# Tuning a nanobody against a HEPN-like nuclease

The target is a MAE_28990/MAE_18760 family HEPN-like nuclease from Hyphomicrobiales, possibly one domain of it: MDDLIQRIANDRVWRIREISALHKQCTTSSISDDTRATLRKAFIAMIYAHWEGFVKSSADYYLEFVAMQGMKMNEIHSSFLSLYFKNQILLGEKSNKNSVMIDFCDSLVSNSDKVIKITHKNVINTHDNLNSKVLVEILICLGLDTEAFETKHKFIDRSLVARRNNIAHGNYEKVDEEEMEEVKRTVIEIMETFRTLVENAATEKRFARPAGKPLAEAAA

The starting binder is a 123-residue nanobody: QVQLVESGGGLVQAGGSLRLSCAASESLDDIIRVGWFRQAPGPEREFVATIFLETDFTYYRNSVKGRFTISRDNAKNTVYLQMNNMKPEDTAVYYCAALRATPSSRSRVYTYWGQGTQVTVSS

Predicted starting complex, target first:
Amino acid sequence: MDDLIQRIANDRVWRIREISALHKQCTTSSISDDTRATLRKAFIAMIYAHWEGFVKSSADYYLEFVAMQGMKMNEIHSSFLSLYFKNQILLGEKSNKNSVMIDFCDSLVSNSDKVIKITHKNVINTHDNLNSKVLVEILICLGLDTEAFETKHKFIDRSLVARRNNIAHGNYEKVDEEEMEEVKRTVIEIMETFRTLVENAATEKRFARPAGKPLAEAAA
Amino acid sequence: QVQLVESGGGLVQAGGSLRLSCAASESLDDIIRVGWFRQAPGPEREFVATIFLETDFTYYRNSVKGRFTISRDNAKNTVYLQMNNMKPEDTAVYYCAALRATPSSRSRVYTYWGQGTQVTVSS
Repeated sequence: MDDLIQRIANDRVWRIREISALHKQCTTSSISDDTRATLRKAFIAMIYAHWEGFVKSSADYYLEFVAMQGMKMNEIHSSFLSLYFKNQILLGEKSNKNSVMIDFCDSLVSNSDKVIKITHKNVINTHDNLNSKVLVEILICLGLDTEAFETKHKFIDRSLVARRNNIAHGNYEKVDEEEMEEVKRTVIEIMETFRTLVENAATEKRFARPAGKPLAEAAA
Repeated sequence: QVQLVESGGGLVQAGGSLRLSCAASESLDDIIRVGWFRQAPGPEREFVATIFLETDFTYYRNSVKGRFTISRDNAKNTVYLQMNNMKPEDTAVYYCAALRATPSSRSRVYTYWGQGTQVTVSS
């Protein structure tokens, strides 16, 4: 618990420091208006990179934290079961061999009371384009509340990601001071929202299956 | 095509208050931001305040911070400018303007303008 909270806090601190440093250069009076306008475009690209990086790091830390909880298959939330079985489900779907699906069913029945090993490496994927759809899939993957960002989808898609994509592709883009300030404030807010969501889920043990029947008992 | 209609202008004594309204003919769902601008007798229209409709973020000209408040009512497709503690230098024709979201970010200039409403602050 304390390790998860500290890792997220450490990741956030250096990102906020970089955002603040570039923002200061974007507002200084000692450079030309043209240079300042150019720096505001760089600011959009940089702050998007920190949004994507923070979500990825925080999601990876949470998944690793869940993996270390020693959860049994019948005790863990289904989002993490899906991660555990994803490769076998895909192999079963692509194979005509009955043995693949029989092995999967046997794992469900025989191993429900065993601690599962959740692979946390290379699981969280932002697709180098962390729009609202990708964000929602990450939230679902981690069993997190998808409504937490519902009012920010238009901002993420239109004002952050689409604008970063234009800048990254070398398209003409103009970013005024008002837009930069809105983006700065809002990205810091949604980073904090994601941090709070992960920390609350860890504290409230939302990675656990709701109180009730174990999977093995329900199947019997 | 969005049409913007300002109202609420008039004569007010220094220290008084007025509330301007900017009513849109259509839903504001595709509008990224609404701004208020003013033009005094003299050369230039100047920025006053902005509200970003995706985030409710507000931004103000320094000379009006703490005196003016921009807000919106989505149900009425209307943006407001509450002007308190008014000064003679606030005398101007006030315009609202809207920026629509487009597939291209290259056209991020205000595309719709109201016809303006006169505000006069007497000393």

Every structure and outcome here comes from computation, and none has been measured experimentally. Numbering is sequential along each chain, not by an antibody scheme, so every residue named above 150 is the target's and the rest are the binder's.

The site is largely helical and highly charged. An acidic stretch runs from target Asp176 to Glu182, while Lys154, Phe155 and Arg158 form a basic and aromatic patch. The binder's CDR2 loop reaches both, with further contacts from CDR1, CDR3 and framework Phe47. Each step modifies the current lead, the best design so far.

## Step 1: F52H

F52H is predicted to rank far below the starting design. In CDR2, Phe52 lies against target Glu178, Glu179 and Glu182, whose side chains offer nonpolar stems beneath their charged tips. With histidine, no reliable binding arrangement emerges, suggesting that a smaller, more polar ring covers these stems poorly.

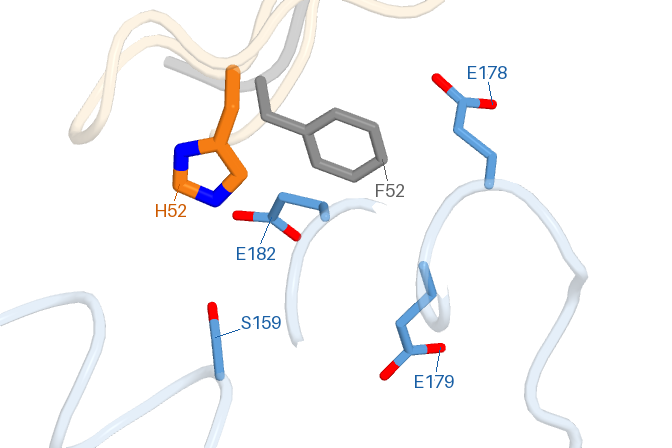
F52H beside target Glu178, Glu179 and Glu182, with the old side chain gray, the new one orange and target residues blue. Throughout, dashed lines are the polar contacts of just the one model drawn; a bond that most other predictions lack is treated as absent in the text.

## Step 2: R33M, T55I and R108A

On this prediction, R33M, T55I and R108A make binding much weaker. Arg33 in CDR1 forms salt bridges with Asp176 and Glu178, Thr55 in CDR2 hydrogen-bonds to Glu182, and Arg108 in CDR3 pairs with Glu179. The nonpolar replacements can do none of this, and the variant cannot be placed with confidence. No single swap can be blamed.

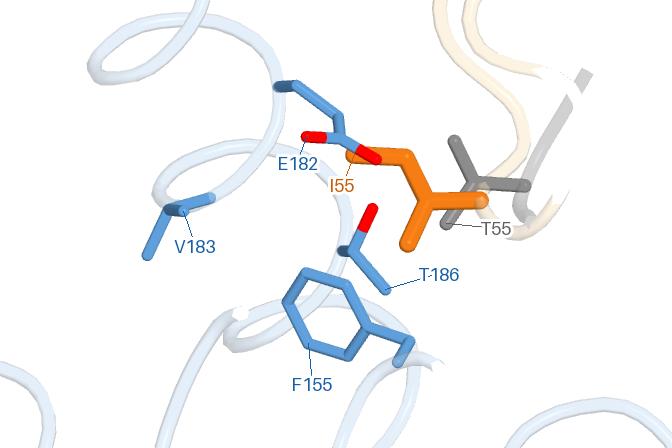
T55I, overlaid on the earlier pose, near target Phe155, Glu182 and Thr186.

## Step 3: F57W and Y59T

The computed effect of F57W and Y59T, both in CDR2, is plainly reduced engagement. Tryptophan keeps Phe57's contacts with Glu181, Glu182 and Arg185 and adds Glu178. Threonine, however, loses Tyr59's hydrogen bond to Glu177 and only grazes Glu178, which Phe47 also stops touching. Lost reach at 59 is a plausible cause, though the swaps are not separated.

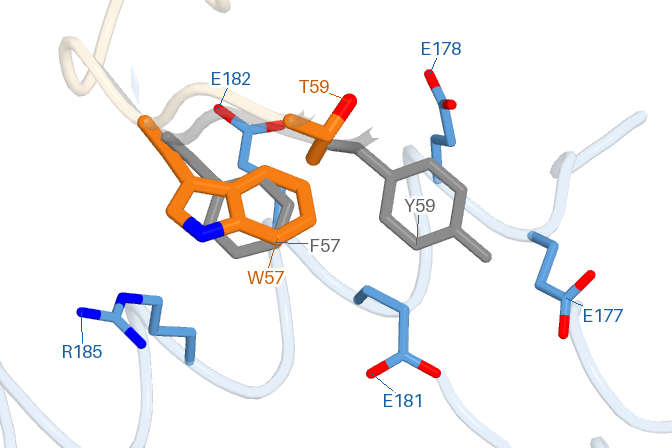
F57W and Y59T with target Glu177, Glu178, Glu181, Glu182 and Arg185.

## Step 4: F52H and F57Q

F52H and F57Q likely make a far looser binder, by prediction. Both phenyl rings resting on Glu182 give way to polar groups, and no convincing complex forms. Since F52H does this alone, we learn little about glutamine at 57.

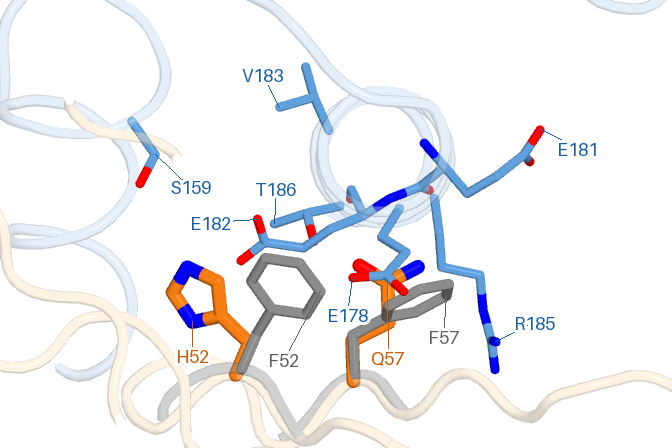
F52H and F57Q, overlaid on the earlier pose, near target Glu178, Glu182 and Arg185.

## Step 5: R33Y and R106V

Modelling places R33Y and R106V far below the current lead. Tyrosine cannot reproduce Arg33's salt bridges, and valine is much shorter than CDR3's Arg106, which touches Tyr172. The binding arrangement becomes uncertain. As in step 2, losing a positive charge beside the acidic stretch is a suspect, but it is never tested alone.

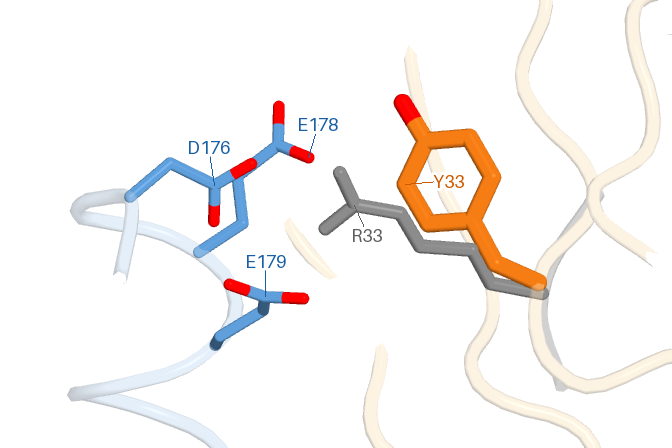
R33Y, overlaid on the earlier pose, with target Asp176, Glu178 and Glu179.

## Step 6: D29Y and T50V

D29Y and T50V are predicted to make binding plainly weaker. In CDR1, a backbone hydrogen bond from position 29 to Lys154 gives way to tyrosine packing. In CDR2, valine touches Glu178 but lacks the hydroxyl Thr50 uses to bond with it. Arg33 also loses its bridge to Glu178, while Arg108 gains one to Glu173. The combined polar losses may outweigh the gains.

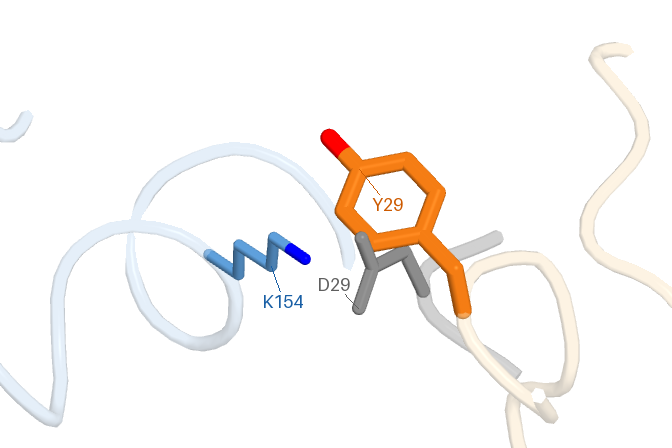
D29Y beside target Lys154.

## Step 7: E54K and F57L

With E54K and F57L, modelled engagement drops sharply. Glu54 in CDR2 forms a salt bridge with Arg158 and a hydrogen bond with Ser159. Lysine would bring positive charge toward Lys154 and Arg158, while leucine removes the flat ring at 57. Either could explain why no dependable pose appears.

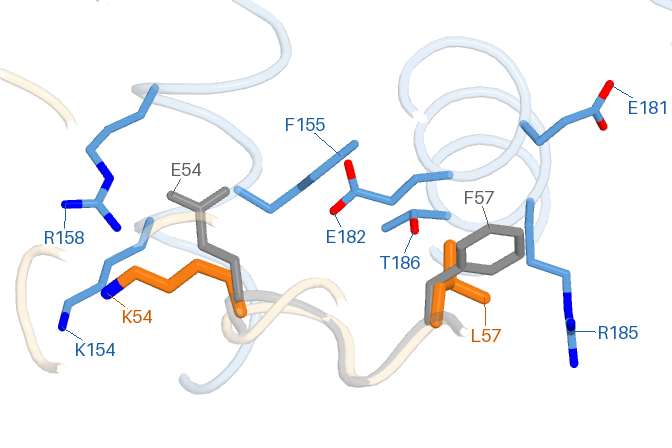
E54K and F57L, overlaid on the earlier pose, near target Lys154, Arg158, Glu182 and Arg185.

## Step 8: L99Q and V109H

L99Q and V109H give a plainly tighter predicted binder. Neither original CDR3 residue has a steady target contact. Now Gln99 brushes Glu179, His109 rests against Asp176, and Tyr110 gains a hydrogen bond to Glu178. Polar side chains plausibly suit this acidic surface, enough to offset losses that include Thr50's hydrogen bond and Arg108's salt bridge. Both swaps enter the current lead.

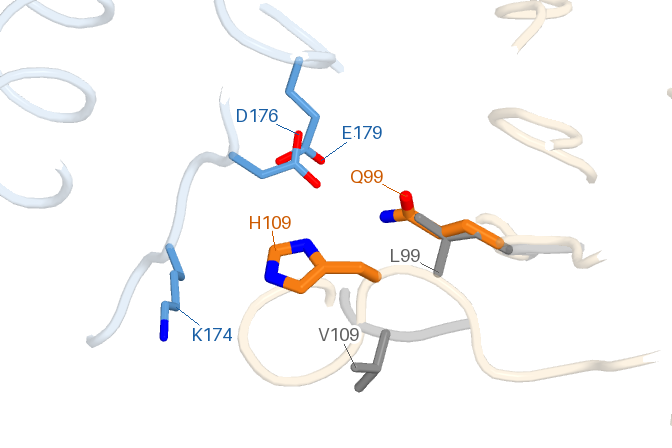
L99Q and V109H near target Lys174, Asp176 and Glu179.

## Step 9: F52N and E54Q

F52N and E54Q rank far below the current lead in the prediction. Asparagine removes the ring lying across three glutamates, and glutamine gives up the salt bridge to Arg158. No trustworthy complex remains. This fits a need for nonpolar bulk at 52, although the second swap may contribute.

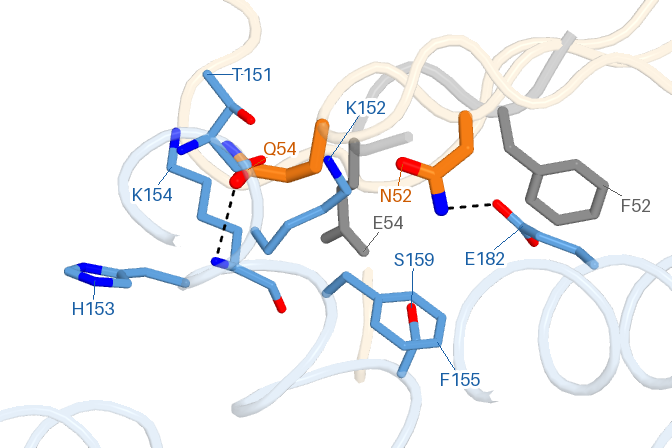
F52N and E54Q near target Lys154, Phe155, Ser159 and Glu182.

## Step 10: I32Y, P103S and R108E

On this prediction, I32Y, P103S and R108E make binding plainly stronger. In CDR1, Ile32 has no steady contact, whereas tyrosine reaches Arg163 with a hydrogen bond. CDR3 positions 103 and 108 make no lasting contact before or after, and Glu54 slips off Phe155. The tyrosine offers the most visible explanation, but indirect effects of the others remain possible. All three are kept.

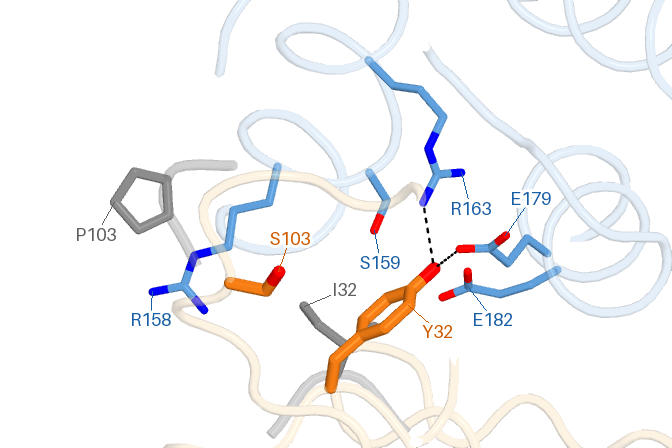
I32Y and P103S with target Arg158, Arg163 and Glu179.

## Step 11: E54Y

E54Y plainly improves computed engagement. Glutamate pairs with Arg158 but also sits close to the like-charged Glu182. Tyrosine lies against Lys154, Phe155 and Arg158, and hydrogen-bonds to that arginine. Backbone hydrogen bonds also appear, linking Asp29 to Lys154, Thr102 to Arg158 and His109 to Lys174. Broader packing and relief of repulsion seem worth more than the salt bridge, and Tyr54 joins the current lead.

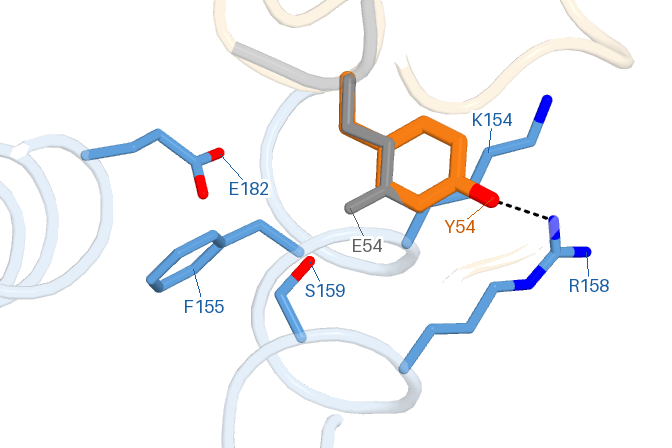
E54Y among target Lys154, Phe155, Arg158, Ser159 and Glu182.

## Step 12: F57P

F57P is expected to make a much looser binder. Phe57 spans Glu181, Glu182 and Arg185, but proline retains only Arg185. Phe47 loses Glu178, Tyr59 loses its bond to Glu177, and Tyr32 trades Glu179 for Glu182. New salt bridges from Asp29 and Asp30 do not compensate. Proline probably both removes packing surface and constrains CDR2's backbone.

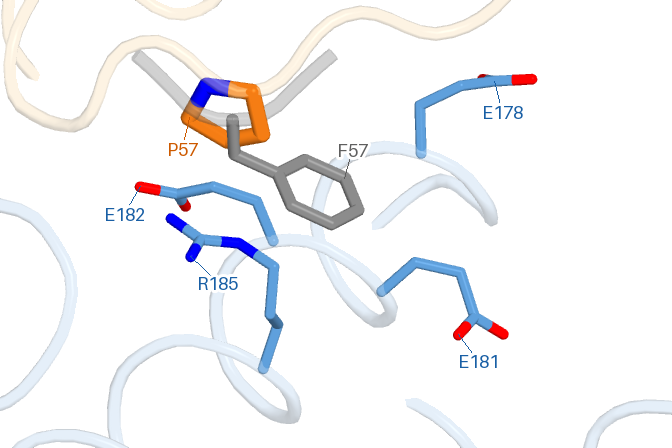
F57P with target Glu178, Glu181, Glu182 and Arg185.

## Step 13: Y32L, Y54E and H109I

The calculation puts Y32L, Y54E and H109I far below the current lead. In that lead, Tyr32 hydrogen-bonds to Arg163 and Glu179, and His109 to Asp176, Glu179 and the Lys174 backbone. Leucine and isoleucine side chains cannot form such bonds, and position 54 loses its ring too. With three contact points altered, the pose is unresolved.

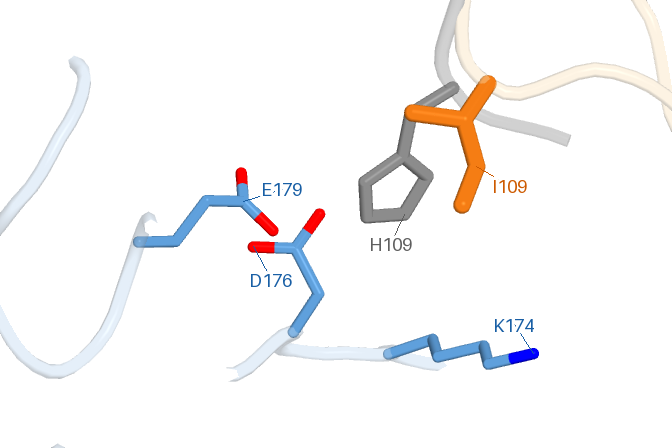
H109I, overlaid on the earlier pose, near target Lys174, Asp176 and Glu179.

## Step 14: Y54E and H109T

Y54E and H109T plainly weaken predicted binding. Glu54 regains its salt bridge and Ser159 bond, but loses the ring's packing and again sits near Glu182. Thr109 has no steady contact, suggesting that polarity without reach is insufficient. Asp29 and Thr102 lose their hydrogen bonds, and Arg33 its bridge to Glu179. The result agrees with step 11, though histidine's share is unknown.

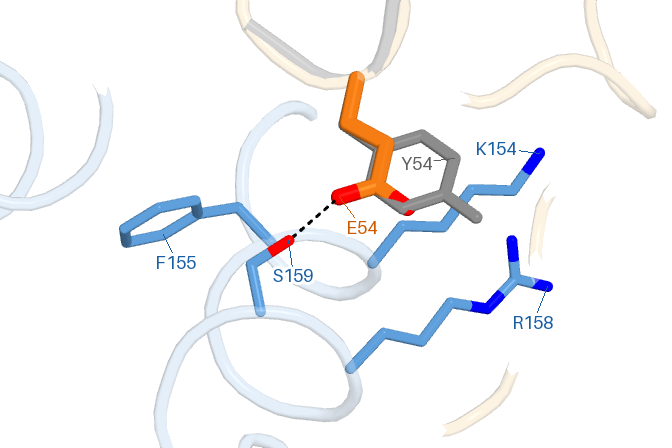
Y54E with target Lys154, Phe155, Arg158 and Ser159.

## Step 15: S104Y

S104Y leaves modelled engagement about level with the current lead. Serine and tyrosine at this CDR3 position both touch Glu173, so the larger ring apparently adds nothing useful. Ser104 stays.

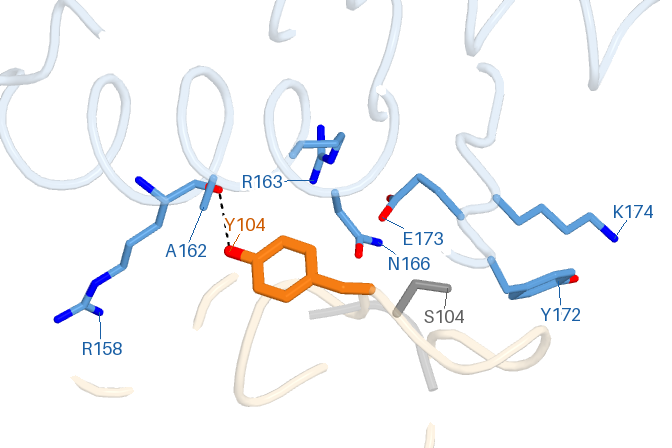
S104Y near target Tyr172, Glu173 and Lys174.

## The resulting design

The best design comes from step 11 and carries I32Y, E54Y, L99Q, P103S, R108E and V109H. It is predicted to bind far better than the start, with a confidently modelled interface.

Its sequence is: QVQLVESGGGLVQAGGSLRLSCAASESLDDIYRVGWFRQAPGPEREFVATIFLYTDFTYYRNSVKGRFTISRDNAKNTVYLQMNNMKPEDTAVYYCAAQRATSSSRSEHYTYWGQGTQVTVSS

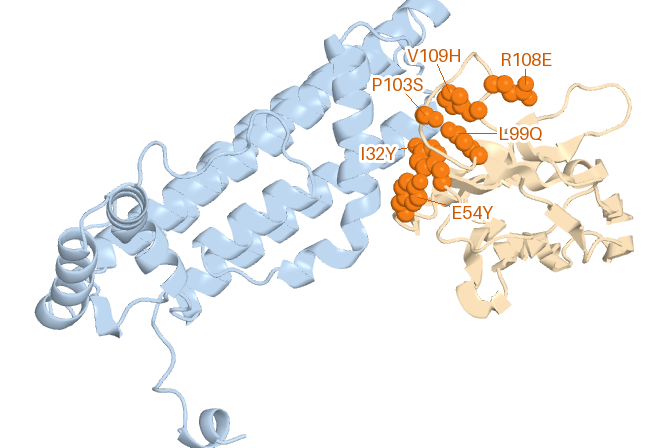
The final complex, with the target pale blue, the binder pale orange and side chains changed from the start as orange spheres.

## What this target wants

The predictions favor aromatic rings across the target's charged helices. The clearest evidence is for binder Phe52 and Phe57 over the glutamates around Glu182, and Tyr54 against Lys154, Phe155 and Arg158.

They also favor side chains that reach the acidic stretch with a positive charge or hydrogen-bond donor: Arg33, Tyr32, Thr55, Tyr59 and His109. Support for these comes from combined swaps, so each is less certain individually. Position 104 accepts either serine or tyrosine.

The predictions argue against polar replacements at 52, proline at 57, charged residues at 54 in place of tyrosine, and nonpolar or short side chains at 32, 33, 59 and 109.